The binder, a nanobody, covers a patch of a bacterial aldoketomutase where strands bearing aromatic side chains lie beside loops rich in acidic residues.

Target sequence: MEIKSRFDHFNINVTDLDRSIAFYDKALGLRETGRKEASDGGFTLVYLGDGQSPFRLELTWLRDHATAPYELGENESHLCMRVAGDYDAVREHHRAMGCVCYENHDMGLYFINDPDDYWIEILPLK

Starting nanobody: EVQLVESGGGLVQPGGSLRLSCVGSGRDFNNRPMGWYRQAPGQEPEFLARIFTSGGTSYADSVKGRFTISRDLAKSTVYLQMDYLKPEDTAVYYCNAPGPSSLFSAWGQGTQVTVSS

Every structure and outcome here is computed, with nothing measured in a laboratory. Residues are numbered sequentially along each chain, without an antibody numbering scheme. All mutations are in the binder, and each mutant is built on and compared with the current lead, initially the starting nanobody.

## Mutant 1: D28S

D28, in CDR1, lies against target V100 and C101, with its negative charge near target E103. The prediction for serine is essentially unchanged, so the current lead stays. S28 touches only C101, and relief from charge repulsion may be offset by reduced packing.

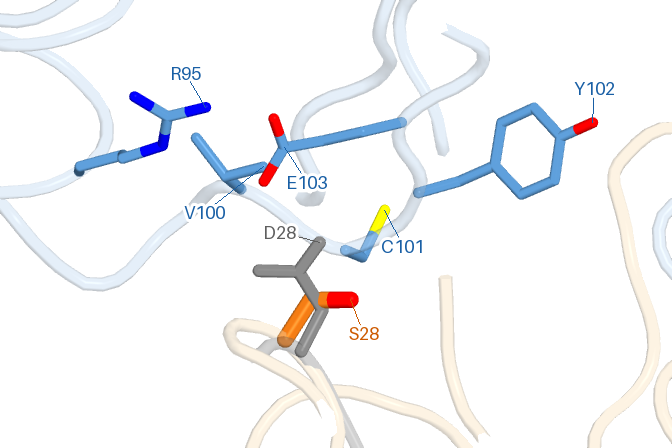
D28S near target V100, C101 and E103, with the old side chain gray, the new one orange and target residues blue. Only one of the repeated predictions is pictured each time, with dashes for its possible hydrogen bonds; the text counts only contacts that most of the models share.

## Mutant 2: F104S

The ring of F104, in CDR3, rests on target Y102 and M107. Serine brings a predicted loss and is dropped. The mutant has no reliably placed complex, but a small polar group probably cannot cover this hydrophobic pair.

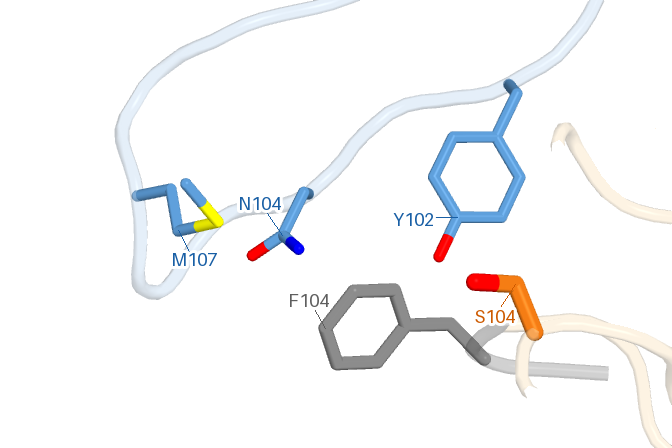
F104S beside target Y102 and M107.

## Mutant 3: N31L

N31, in CDR1, hydrogen-bonds to target N113 and the backbone of target G98 and V100. Leucine is rejected with a predicted loss. Its binding geometry is uncertain, though a hydrocarbon side chain cannot make those bonds, which likely explains the result.

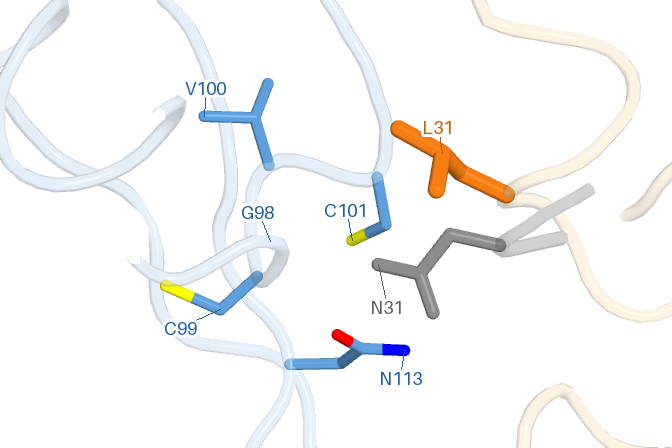
N31L with target G98, V100 and N113.

## Mutant 4: F104R

Arginine now replaces the ring that sits on target Y102 and M107. A predicted loss follows, again without a trustworthy pose, and F104 stays. Since both a short polar and a long charged residue do worse, this spot seems to prefer a hydrophobic one.

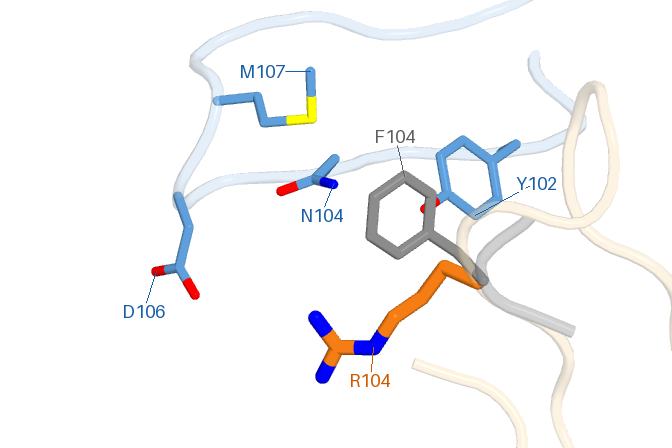
F104R near target Y102 and M107.

## Mutant 5: R27D+N31S+P98V

R27 lies against the like-charged target R95, N31 bonds to target G98, V100 and N113, and P98 in CDR3 grazes target W119. The combination gives a predicted loss and is discarded. No dependable pose emerges. Serine may be too short for the N31 bonds, but the three effects cannot be separated.

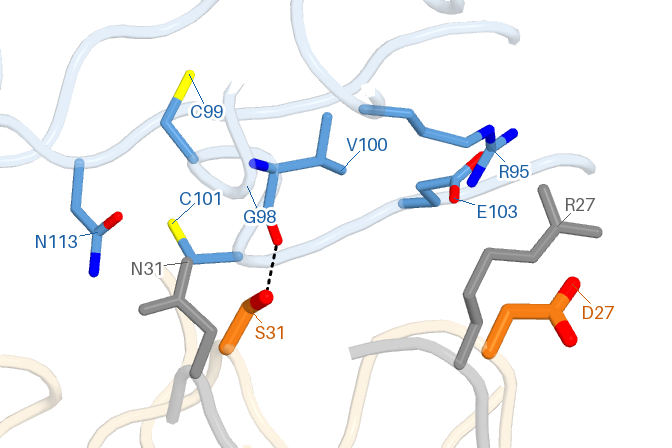
R27D and N31S near target R95, G98, V100 and N113.

## Mutant 6: T53Y+G99T+S101H

T53, in CDR2, touches and hydrogen-bonds to target D117, while G99 and S101 in CDR3 bond through their backbones to target N75. The outcome is a predicted loss, leaving the current lead in place. The mutant cannot be positioned with confidence. All three side chains grow, so crowding at close polar contacts is plausible.

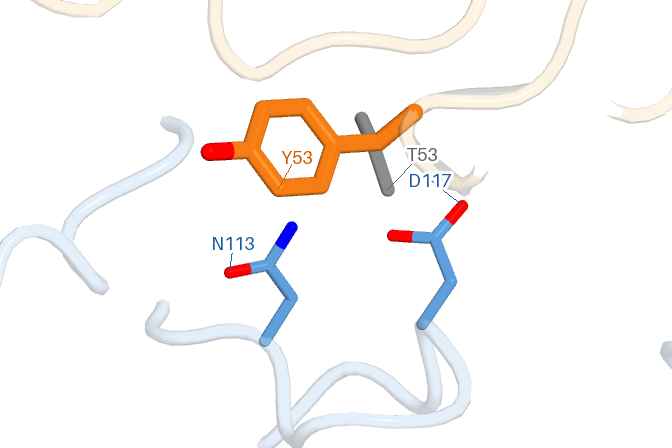
T53Y, laid onto the earlier design's pose, beside target N113 and D117.

## Mutant 7: R32H+P98L+P100L

Binder R32 leans on target W119, P98 brushes it, and P100 nestles against target Y102, F111 and W119. This set is rejected as a predicted loss. Its pose is unresolved. Removing two prolines may loosen CDR3 and disturb its fit on the aromatic cluster, although R32H could also contribute.

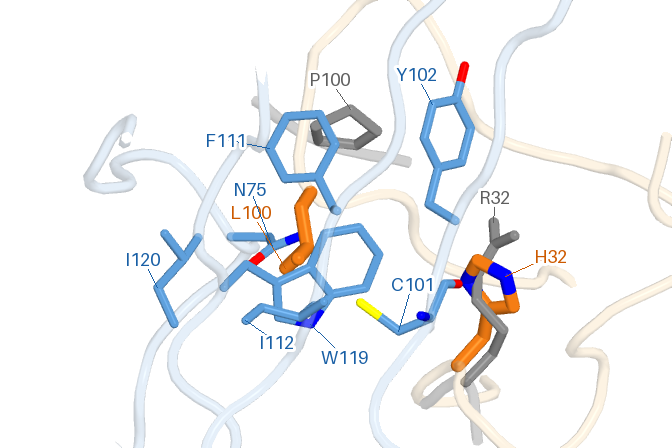
R32H and P100L, laid onto the earlier design's pose, near target Y102, F111 and W119.

## Mutant 8: P33K

P33, in CDR1, also sits on target W119. Lysine produces a large predicted gain, and this mutant becomes the current lead.

K33 lies along target N75, hydrogen-bonds to it and forms a salt bridge with target D117. A long, positive side chain likely suits this polar, acidic area. Binder Y37 and R50 also pick up target E74, and binder E1 reaches target Y102, while binder S102 loses its bond to target E76 and binder F104 leaves Y102. The benefit may therefore include a wider resettling of the interface.

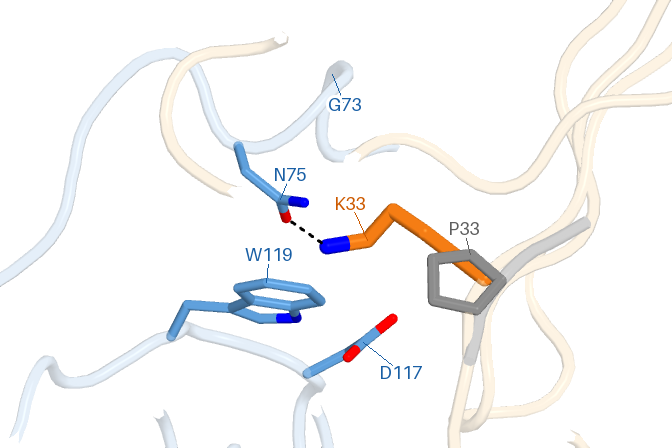
P33K among target N75, D117 and W119.

## Mutant 9: R27K+D28L+P98Y

Binder R27 and D28 still sit near like charges, target R95 and E103, with D28 resting on target V100 and C101. P98 now touches target E74 and makes a backbone hydrogen bond to target N75. Together the mutations yield a predicted gain, and all three are carried forward.

K27 remains near R95, L28 spreads across target V100 through E103, and Y98 lies against E74. Binder F104 returns to target Y102, though K33 loses its salt bridge. Trading a repelled charge for hydrophobic packing at position 28 is a reasonable explanation, but no single mutation can take the credit.

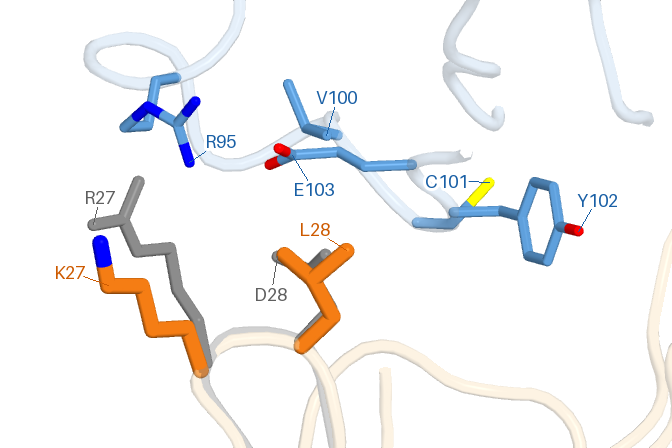
R27K and D28L near target R95, V100, Y102 and E103.

## Mutant 10: F52Y

F52, in CDR2, contacts target E71, L72 and D117. With tyrosine there is a predicted gain, making this the current lead. Y52 keeps those contacts and adds hydrogen bonds to the backbone of target L72 and G73. The added hydroxyl probably anchors the loop while the ring preserves the packing.

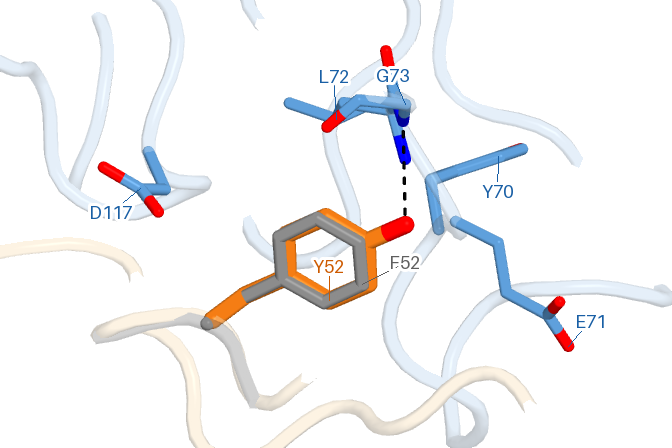
F52Y beside target E71, L72, G73 and D117.

## Mutant 11: G55W

G55, in CDR2, only skims target P69. Tryptophan makes no appreciable predicted difference and is not kept. It too merely skims P69, suggesting that bulk at this edge finds little to hold.

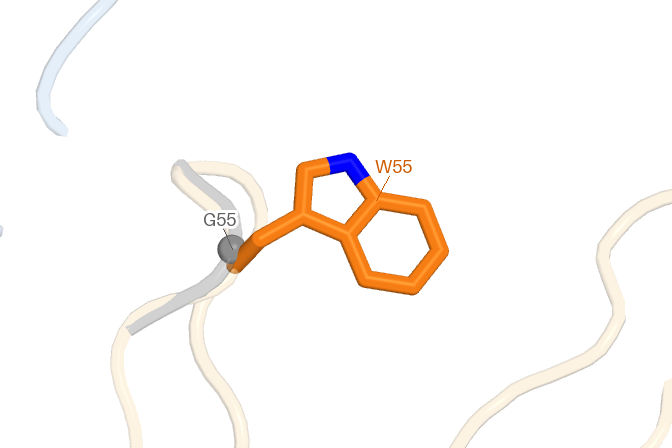
G55W, with no target residue close enough to be drawn.

## Mutant 12: N31K

In the current lead, N31 still bonds to target G98, V100 and N113. Lysine causes a large predicted loss, so asparagine stays. K31 keeps the G98 bond and touches target C101, but gives up the other two bonds, and binder T53 also loses its bond to N113. As with leucine, the likely problem is the missing amide, which can both donate and accept hydrogen bonds.

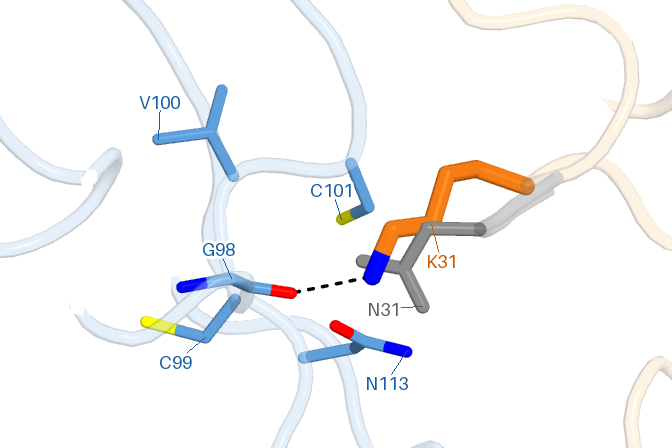
N31K near target G98, V100, C101 and N113.

## Mutant 13: L28Y+K33M+Y98P

Binder L28 covers target V100, Y102 and E103, K33 bonds to target N75, and Y98 rests on target E74. A large predicted loss rules this mutant out.

Y28 gains hydrogen bonds to target R95 and E103, but M33 and P98 make only glancing contacts. Binder Y37 and R50 lose their polar links to target E74. A weaker hold on that loop probably outweighs the new bonds, although the blame cannot be assigned to one mutation.

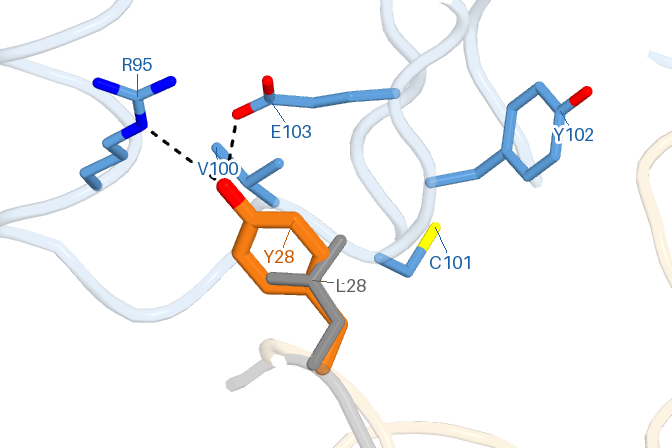
L28Y among target R95, V100, C101 and E103.

## Mutant 14: K33P

This mutation restores the starting proline in place of the lysine bonded to target N75. The result is a large predicted loss, and K33 is retained. P33 returns to target W119, the N75 bond disappears, and binder Y52 no longer presses on target G73. Because the current lead lacks the D117 salt bridge, lysine's value seems to lie more in holding the N75 loop.

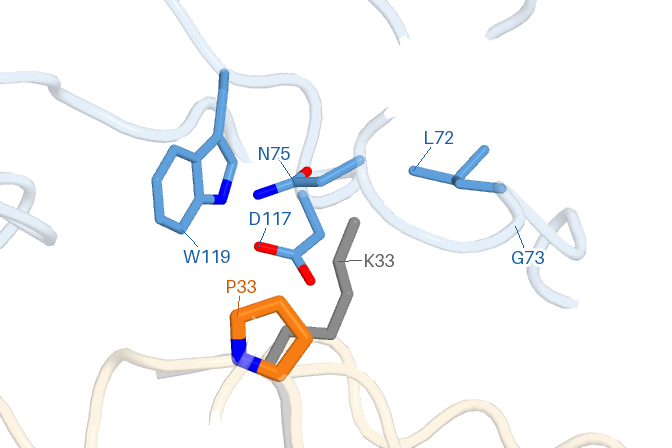
K33P near target G73, N75, D117 and W119.

## Mutant 15: S102N

Binder S102, in CDR3, now has only faint contact with target E74, N75 and E76. Asparagine is predicted to be about neutral, and the current lead stands. N102 hydrogen-bonds to E74, and binder K33 regains its salt bridge with target D117. The contacts do not explain why these additions bring no benefit.

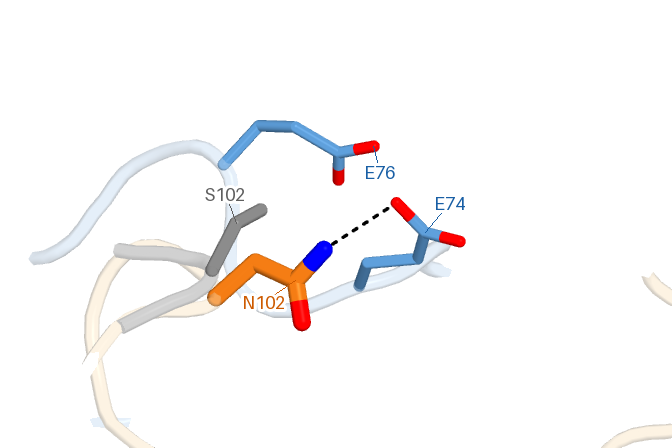
S102N beside target E74 and E76.

## Mutant 16: Y52K+S54G+Y98M

Binder Y52 lies on target E71, L72, G73 and D117, with bonds to the loop backbone. S54 touches target D116, and Y98 touches target E74. The mutant suffers a large predicted loss and is set aside. No credible pose is available, but removing two aromatic rings from the same target loop is a likely cause, with the individual shares unknown.

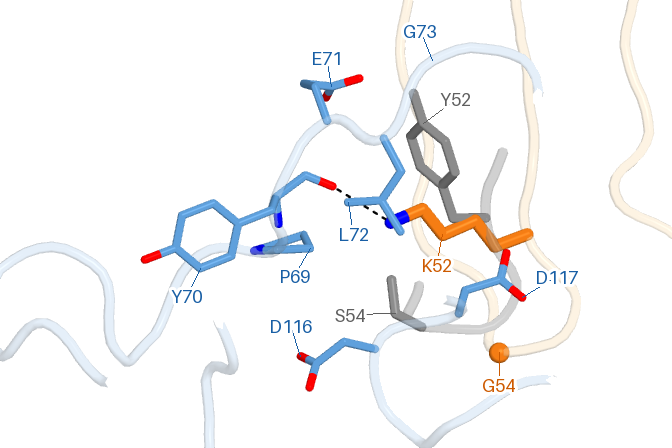
Y52K and S54G near target E71, L72, G73, D116 and D117.

## The final design

The best design is mutant 10, carrying R27K+D28L+P33K+F52Y+P98Y. It shows a large predicted gain over the start and has a confidently modelled interface.

Final sequence: EVQLVESGGGLVQPGGSLRLSCVGSGKLFNNRKMGWYRQAPGQEPEFLARIYTSGGTSYADSVKGRFTISRDLAKSTVYLQMDYLKPEDTAVYYCNAYGPSSLFSAWGQGTQVTVSS

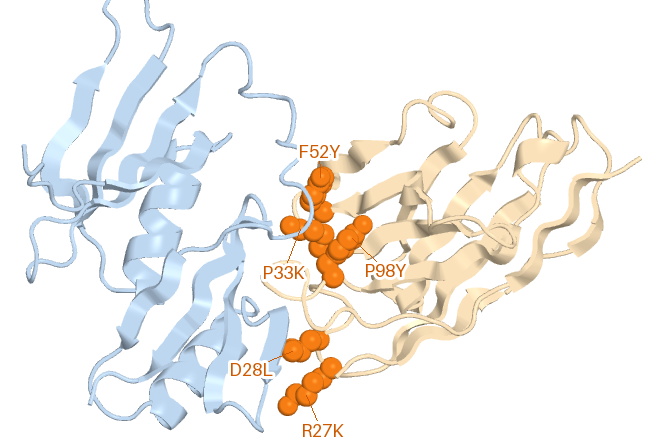
The final complex, with the target pale blue, the binder pale orange and side chains that differ from the start as orange spheres.

## What this target wants

The predictions favor a firm polar hold on the target loop from E71 to N75. The clearest evidence is for lysine at binder position 33, reaching N75, and tyrosine at 52, combining ring packing with bonds to the loop backbone. Binder Y37, R50 and Y98 surround target E74, while the backbones of G99 and S101 bond to N75. Nearby, asparagine is favored at binder position 31 for its three hydrogen bonds, and the small, polar T53 engages target N113 and D117.

Over the target's strands, the predictions favor hydrophobic cover, with binder F104 on target Y102 and binder P100 on the Y102, F111 and W119 cluster. Leucine at binder position 28 fits this pattern, though its support, like that for Y98, P100 and T53, comes only from combined mutations.

The predictions argue against leucine or lysine at binder position 31, proline at 33, and serine or arginine at 104. Bulk at 55 and extra hydrogen bonds at 102 offer no computed advantage.